Interviewer: What surface of the target does this antibody Fv cover?

Designer: A patch of loops and neighbouring helical residues on a bacterial cysteine methyltransferase, mixing charged and hydrophobic side chains with exposed backbone. Every structure and outcome here is a prediction, not a measurement.

Interviewer: The target sequence is: MATLPPDEFKRAVYDLTRLIPAGRVSTYGAIARCIGASGASRRVGWALNQCFGEMPPVPAHRVVNRLGLLTGAVHFPVEAPMVDQLRAEGVEVFDNQVMGFDGVFWDPWKAGEW

The starting antibody is: VH: QVQLVQSGAEVKKPGSSVKVSCKASGYTFTDYHIHWVRQAPGQGLEWMGIIYPAEGDWYYNQRFKGRVTITADESTSTAYMELSSLRSEDTAVYYCARSVLGGGPLDYWGQGTLVTVSS VL: DIVMTQTPLSLSVTPGQPASISCRSSQSLLDKKGDNYLHWYLQKPGQSPQLLIYKASNRYSGVPDRFSGSGSGTDFTLKISRVEAEDVGVYYCMQSYQLSNTFGQGTKLEIK

Co-folded model of the target and the binder:
């Protein structure tokens, strides 16, 4: 919901992000809409920037902006770059862009899991 | 009845700027991307950039980096392209066009706006 | 950027005869789902470009069935089975596999 307390919002973001299949990506906006917080794309990004110590791990590398740009890459640990994690899952990335974006986009709303 | 209606032709001097508008109707403006494409006289098509109006995400062709700005106003369903530091080589017809996703086809095009840059 | 190369750059066709235009990309446009991010447009004289074929082989709404697209990966072809006078104009292929879209140089079709 758009009125979720900060800790509940963050947990919802992490839980939904964990559902993104390997080899697929979603967007900050799609996650925000799915938890009932349309327009909260920046809050989703902030939550994911804080996720790197979470257990179970949050696959933040699978979340990009609506154009397929890896705008969050700067926040990833040097030893585990966002690009490398995506490529390891078979997602083609060039110049911080997901290539063939339509083909790898995963919409949590249409996945029926939510 | 999807329509993209662009502002009228402009004559500009080198070094100035131009801002072309593209008013969308007949569809939900925030569900689609808007691209800008130009065509110099007798030449081919050159992609300039894209905006996703709902969130303001944009990306520009590197050939125009620093000179092009693409914006959108959701309240008027209008996209804008501004090109600065104009040169005579910027004389072209400028088109807006839409797509469902950044990786999709350009299914509807505006009528084009001739921008002439001459001293 | 992905370079798109069209051949021929110009062709002159007798009405009723077939025409074929080739488009080659500098890298594969095929995604993991089997879609090719290659589209064809026609720009008739004095008009804006119009979509003909999307994702290599799908005719856009209202496009006559004499137009067909084929190919995959790096090599694509647009065919017109029987050229008509209204088909005159410049044909462009475009890739949308990467965010920075690129067009081929264009192929001018004329009636002789």
């Amino acid at each position: 919901m758009a009125t979720l307390p900060p800790d509940e919002f963050k947990r919802a973001v992490y839980d939904l992000t964990r559902l993104i299949p390997a080899g697929r990506v979603s967007t900050y906006g799609a996650i925000a809409r799915c938890i009932g917080a349309s327009g909260a794309s920046r809050r989703v990004g902030w939550a994911l920037n804080q996720c790197f110590g979470e257990m179970p791990p949050v696959p933040a590398h699978r979340v990009v902006n609506r154009l397929g740009l890896l705008t969050g890459a700067v926040h990833f640990p040097v030893e585990a770059p966002m690009v490398d994690q995506l490529r390891a899952e078979g997602v083609e990335v060039f110049d911080n862009q997901v290539m063939g974006f339509d083909g790898v986009f995963w919409d949590p709303w249409k996945a029926g899991e939510w | 009845q999807v329509q993209l209606v662009q502002s009228g032709a402009e004559v500009k001097k080198p070094g100035s700027s131009v801002k072309v508008s593209c008013k969308a109707s007949g569809y939900t403006f925030t569900d689609y991307h808007i691209h800008w494409v130009r065509q110099a006289p007798g030449q081919g098509l050159e992609w300039m950039g894209i905006i996703y109006p709902a969130e303001g995400d944009w990306y520009y062709n590197q050939r125009f980096k620093g000179r092009v700005t693409i914006t959108a106003d959701e309240s008027t369903s209008t996209a804008y392209m501004e090109l600065s530091s104009l040169r005579s080589e910027d004389t072209a017809v400028y088109y807006c066009a839409r797509s469902v996703l950044g990786g999709g086809p350009l299914d509807y095009w505006g009528q084009g706006t001739l921008v002439t840059v001459s001293s | 950027d992905i370079v798109m190369t069209q051949t021929p750059l110009s062709l002159s066709v007798t009405p009723g005869q077939p025409a074929s235009i080739s488009c080659r990309s500098s890298q594969s446009l095929l995604d993991k789902k089997g879609d090719n991010y290659l589209h064809w447009y026609l720009q008739k004289p004095g008009q804006s470009p119009q979509l003909l074929i999307y994702k290599a082989s799908n005719r856009y709404s209202g496009v006559p069935d004499r137009f067909s697209g084929s190919g995959s990966g790096t090599d694509f072809t647009l065919k017109i089975s029987r050229v008509e006078a209204e088909d005159v104009g410049v044909y462009y292929c475009m890739q949308s596999y990467q965010l920075s879209n690129t067009f081929g140089q264009g192929t001018k079709l004329e009636i002789k």

Numbering runs sequentially along each chain, without an antibody scheme. Suppose we swap heavy-chain glutamate 55 to phenylalanine. What happens to binding?

Designer: Predicted binding falls sharply. Glu55, in CDR-H2, hydrogen-bonds to target Ser41, which a phenyl ring cannot do. That may explain the loss, but the new complex has no reliable structure to inspect.

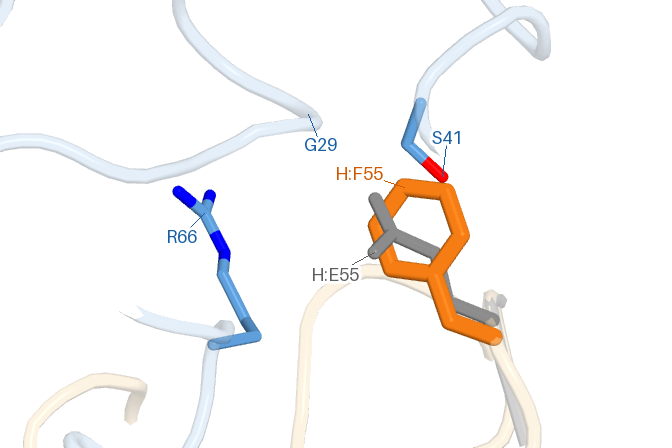
Heavy-chain glutamate 55 to phenylalanine near target Gly29, Ser41 and Arg66, with the old side chain gray, the new orange and the target's residues blue. Each close-up shows one of several predicted models, with close polar atoms joined by dashes; the text goes by what most predictions agree on, which may be fewer bonds.

Interviewer: Does light-chain lysine 33 to histidine, with tyrosine 97 to asparagine, make the association less stable?

Designer: Yes, far less stable in the model, and the binder's placement becomes uncertain. In the parent sequence, CDR-L1 Lys33 rests against target Gly103. CDR-L3 Tyr97 covers target Glu92, Met99 and Gly100, hydrogen-bonding to Glu92 and, backbone to backbone, Gly100. Losing that ring looks costly, but either swap could be responsible.

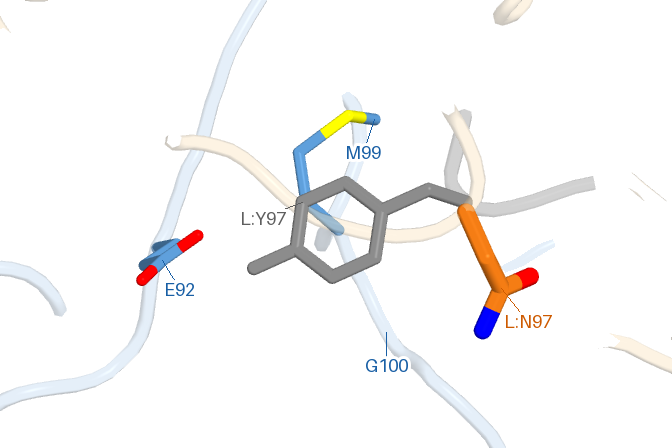
Light-chain tyrosine 97 to asparagine, with target Glu92, Met99 and Gly100.

Interviewer: Does heavy-chain aspartate 57 to tyrosine tighten or loosen the modelled complex?

Designer: It loosens it greatly. Asp57, in CDR-H2, lies against target Asn65 and Leu67. A bulky ring may fit poorly there, though no dependable arrangement emerges to confirm it.

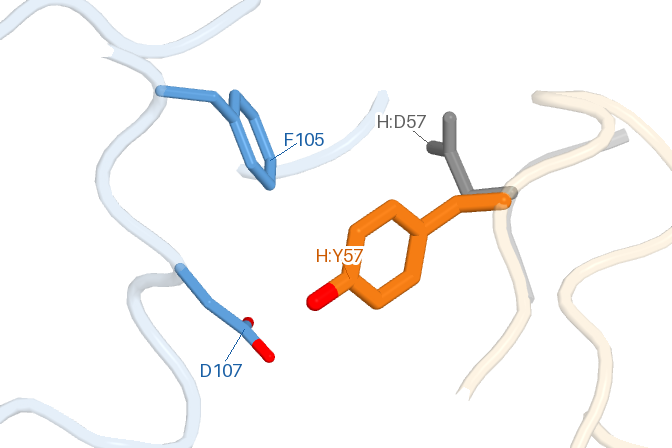
Heavy-chain aspartate 57 to tyrosine, with the old binder overlaid on the new pose, beside target Phe105 and Asp107.

Interviewer: What happens to binding with heavy-chain glycine 102 to proline?

Designer: Predicted binding increases, and this design becomes the parent sequence. The CDR-H3 glycine has no steady contact, whereas proline nestles against target Leu67 and Phe101, plausibly adding hydrophobic surface while stiffening the loop. Heavy-chain His33 and Leu101 gain contacts with target Arg66 and Phe105, respectively. Target Asp102 gains a hydrogen bond to the heavy-chain Gly103 backbone and loses one to light-chain Tyr37.

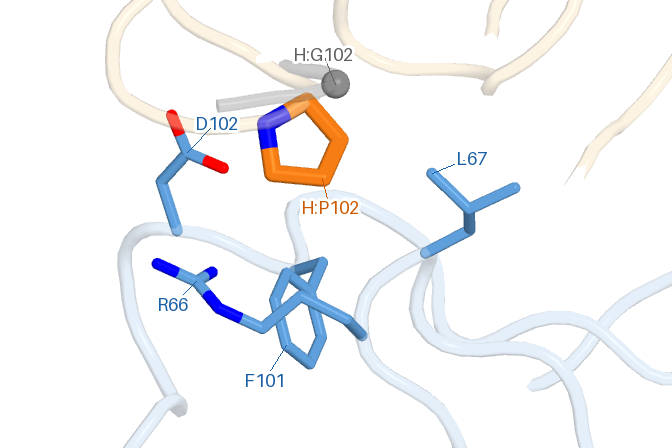
Heavy-chain glycine 102 to proline, with target Arg66, Leu67, Phe101 and Asp102.

Interviewer: Does heavy-chain histidine 33 to aspartate destabilize the association?

Designer: Yes, computed stability drops. This CDR-H1 position trades packing against target Arg66 for a salt bridge with it. Other contacts form too, but heavy-chain Leu101 leaves target Phe105. Perhaps the bridge does not repay the cost of stripping water from a carboxylate.

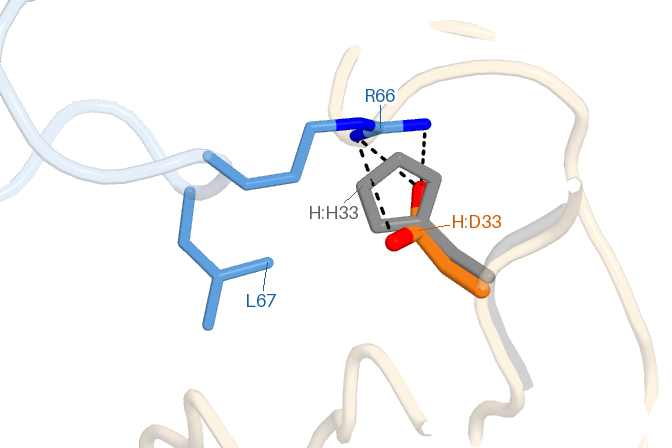
Heavy-chain histidine 33 to aspartate, with target Arg66 and Leu67.

Interviewer: Does heavy-chain glycine 103 to proline, with light-chain tyrosine 37 to leucine, tighten or loosen the complex?

Designer: It loosens the modelled complex. Gly103's backbone hydrogen bond to target Asp102 disappears, as do those from CDR-L1 Tyr37 to the target backbone at Gly100 and Gly103. Proline lacks an amide hydrogen, leucine lacks a hydroxyl, and both only graze the target, so either may contribute.

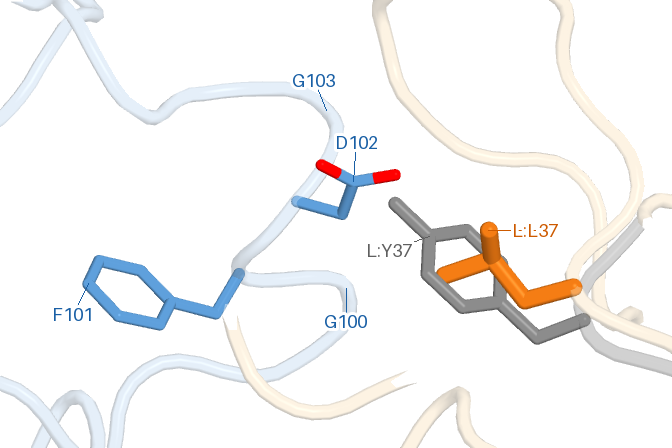
Light-chain tyrosine 37 to leucine, with target Gly100, Phe101, Asp102 and Gly103.

Interviewer: Suppose we swap light-chain serine 100 to glutamine. How does binding respond?

Designer: Predicted binding stays put. Either residue at this CDR-L3 position merely brushes target Gln97, and the parent sequence keeps serine.

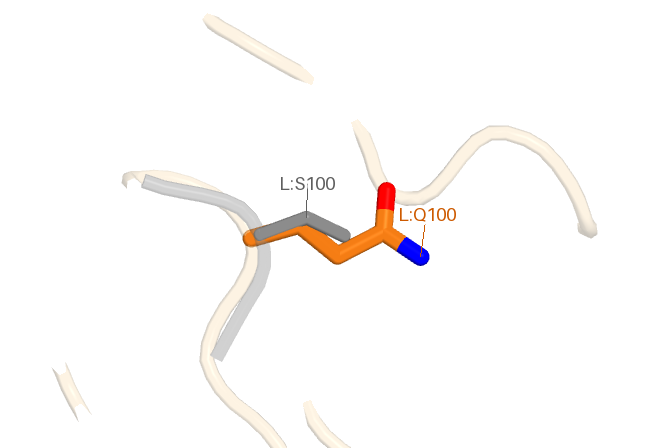
Light-chain serine 100 to glutamine, with no target residue close enough to draw.

Interviewer: Does light-chain serine 100 to threonine make the association less stable?

Designer: No, computed stability is about the same. The faint contact with target Gln97 fades, suggesting it matters little. Serine stays.

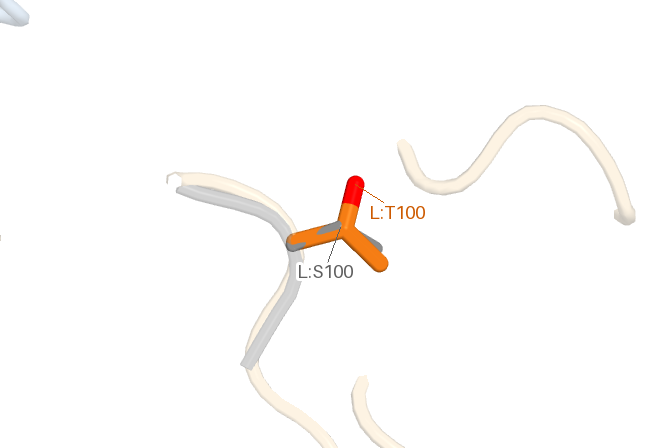
Light-chain serine 100 to threonine, with no target residue in drawing range.

Interviewer: Does heavy-chain leucine 101 to threonine, with glycine 103 to asparagine, tighten or loosen the complex?

Designer: It tightens the predicted complex, and both swaps join the parent sequence. Leu101 touches target Asp102 and Phe105; threonine gives up Phe105 but hydrogen-bonds to Asp102. Asn103 keeps glycine's backbone bond to Asp102, lies against target Gly100 and Asp102, and adds hydrogen bonds to the target backbone at Phe101 and Asp102. This polar network seems to outweigh losses elsewhere, including heavy-chain Tyr59's bond to target Gln97, though neither swap can take sole credit.

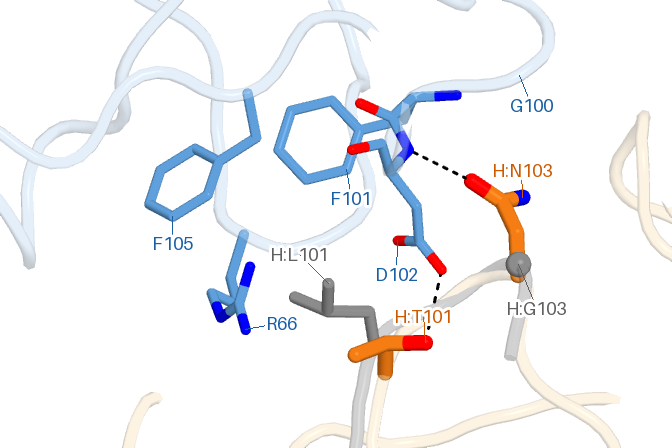
Heavy-chain leucine 101 to threonine and glycine 103 to asparagine, with target Gly100, Phe101, Asp102 and Phe105.

Interviewer: What does heavy-chain aspartate 57 to glycine do to binding?

Designer: Predicted binding drops steeply. In this parent sequence, Asp57 hydrogen-bonds to the backbone of target Arg66 while touching Asn65 and Leu67. Glycine, without a side chain, keeps only a glancing contact with Leu67.

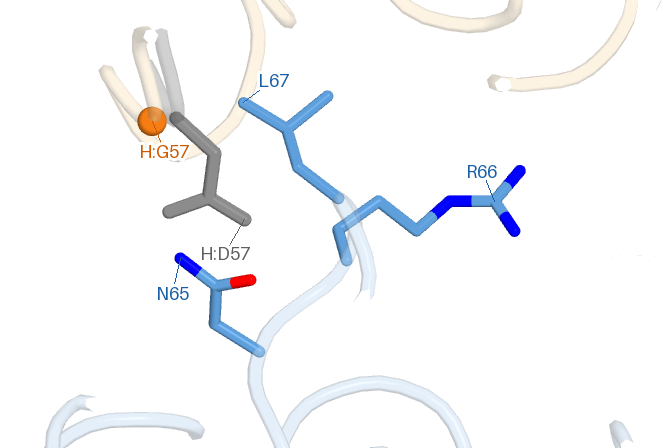
Heavy-chain aspartate 57 to glycine, with target Asn65, Arg66 and Leu67.

Interviewer: On this parent sequence, does heavy-chain aspartate 57 to tyrosine destabilize the association?

Designer: Yes, it is predicted to be less stable. Tyrosine lies against target Asn65, Arg66 and Leu67 but lacks aspartate's hydrogen bond. Packing alone apparently cannot replace it.

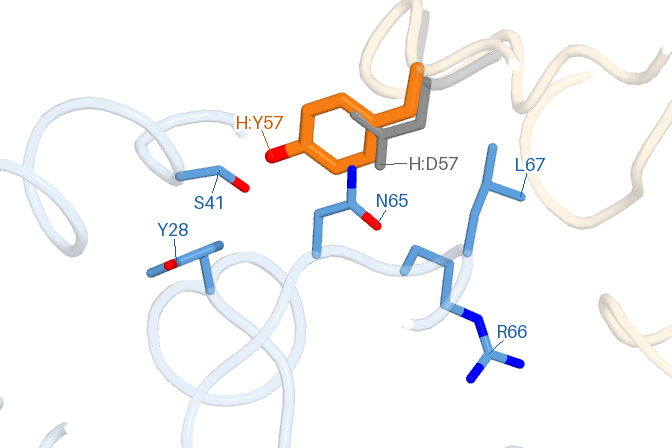
Heavy-chain aspartate 57 to tyrosine, with target Asn65, Arg66 and Leu67.

Interviewer: Does heavy-chain aspartate 57 to threonine, with light-chain lysine 32 to leucine, tighten or loosen the complex?

Designer: It greatly loosens the modelled complex. Asp57's contacts vanish, along with the hydrogen bond from CDR-L1 Lys32 to the backbone of target Gly90. Neither replacement holds a steady contact and the binder shifts, so the effects cannot be separated.

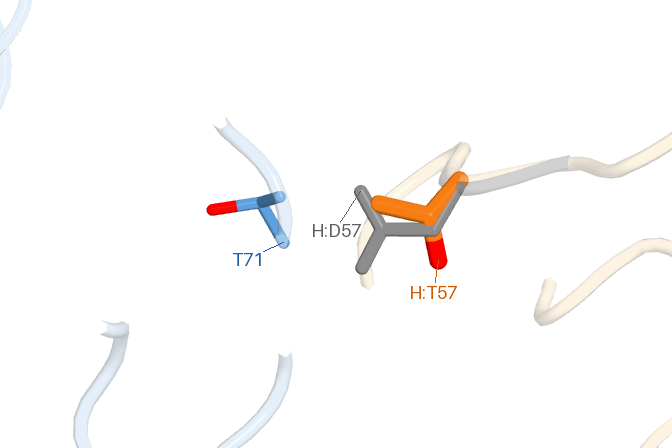
Heavy-chain aspartate 57 to threonine, with the old binder overlaid on the new pose, beside target Thr71.

Interviewer: Take heavy-chain tyrosine 59 to alanine. What happens to binding?

Designer: Predicted binding is about level. CDR-H2 Tyr59 leans on target Leu69, while alanine scarcely reaches Leu67 and Leu69. The ring seems dispensable here, although the parent sequence retains it.

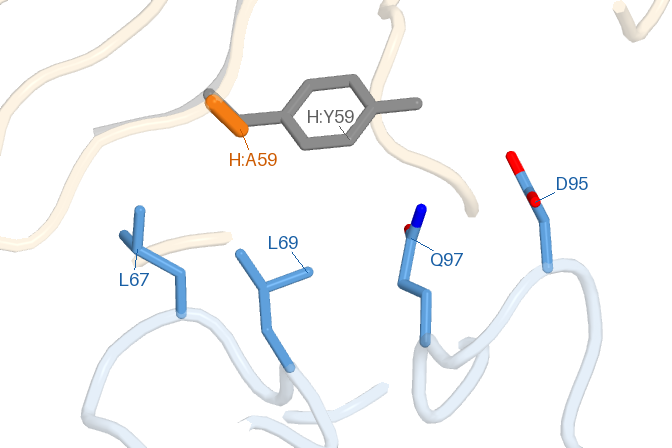
Heavy-chain tyrosine 59 to alanine, with target Leu67, Leu69, Asp95 and Gln97.

Interviewer: Does heavy-chain histidine 33 to glutamine make the association less stable?

Designer: No, modelled stability hardly changes. His33 now only skims target Arg66 and Leu67, and glutamine does likewise. Histidine stays.

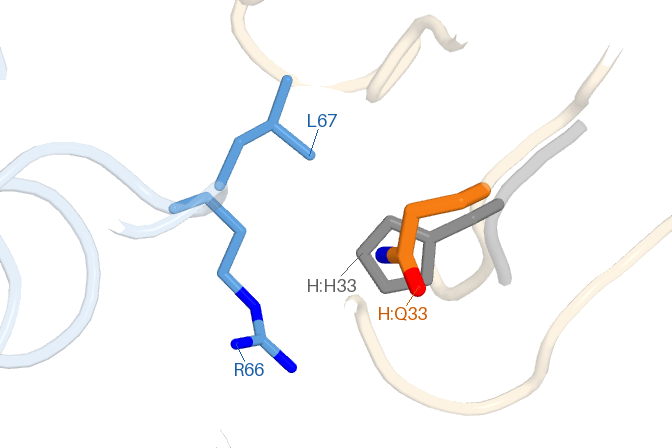
Heavy-chain histidine 33 to glutamine, with target Arg66 and Leu67.

Interviewer: Does heavy-chain tyrosine 32 to aspartate tighten or loosen the complex?

Designer: It tightens the computed complex and enters the parent sequence. Neither residue at this CDR-H1 position steadily touches the target, so contacts do not explain the gain. Loop shape or longer-range electrostatics might.

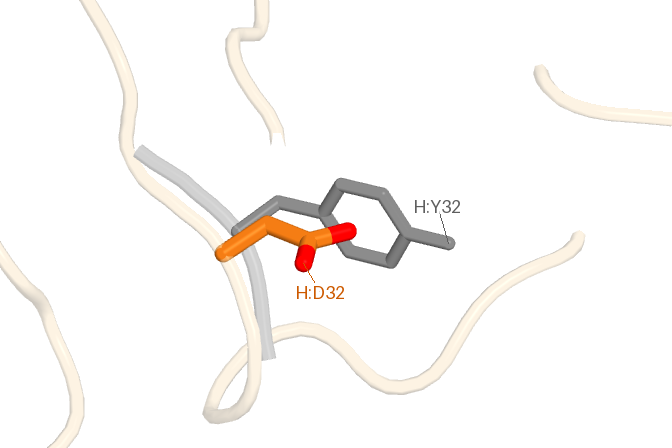
Heavy-chain tyrosine 32 to aspartate, with no target residue near enough to show.

Interviewer: How does binding respond if we swap light-chain aspartate 31 to threonine?

Designer: Predicted binding decreases, so aspartate stays. CDR-L1 Asp31 grazes target Gly103, and threonine grazes Gly100 instead. Such faint contacts leave the loss unexplained.

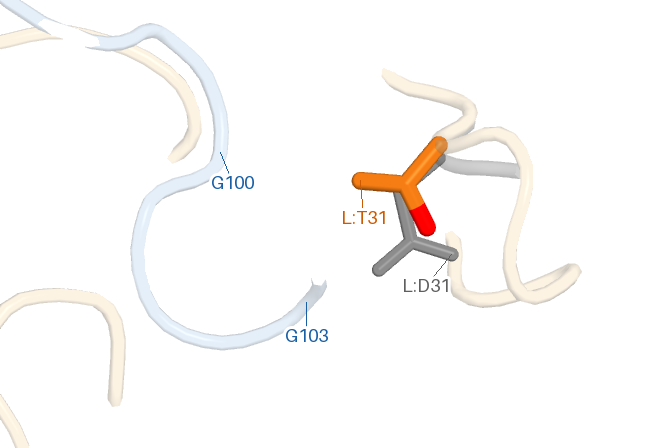
Light-chain aspartate 31 to threonine, with target Gly100 and Gly103.

Interviewer: Which design comes out best?

Designer: The one combining heavy-chain tyrosine 32 to aspartate, leucine 101 to threonine, glycine 102 to proline and glycine 103 to asparagine. Its predicted binding is far better than the starting antibody's, with a confidently modelled interface.

Its sequence is: VH: QVQLVQSGAEVKKPGSSVKVSCKASGYTFTDDHIHWVRQAPGQGLEWMGIIYPAEGDWYYNQRFKGRVTITADESTSTAYMELSSLRSEDTAVYYCARSVTPNGPLDYWGQGTLVTVSS VL: DIVMTQTPLSLSVTPGQPASISCRSSQSLLDKKGDNYLHWYLQKPGQSPQLLIYKASNRYSGVPDRFSGSGSGTDFTLKISRVEAEDVGVYYCMQSYQLSNTFGQGTKLEIK

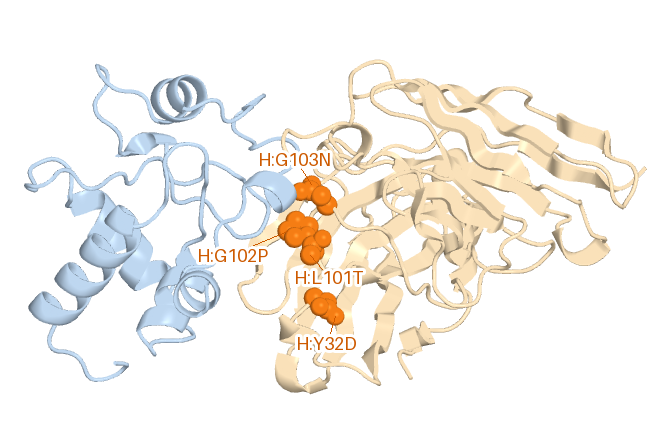
The whole final complex, with the target pale blue, the binder pale orange and the changed side chains as orange spheres.

Interviewer: So what does this target want from a binder?

Designer: The predictions favor heavy-chain Pro102 against target Leu67 and Phe101, flanked by polar Thr101 and Asn103 hydrogen-bonding around target Asp102. They favor heavy-chain carboxylates too: Glu55 for target Ser41, Asp57 for the target's Arg66 backbone and, for unclear reasons, Asp32. Light-chain Tyr37 and Tyr97 supply rings and hydrogen bonds around target Gly100, though their importance is inferred from paired swaps.

Heavy-chain Tyr59 and light-chain Ser100 tolerate the replacements tried, and heavy-chain His33 accepts glutamine but not aspartate. The predictions argue against replacing light-chain Asp31, assuming a new salt bridge must help, or trading hydrogen bonds to the target's backbone for bulk.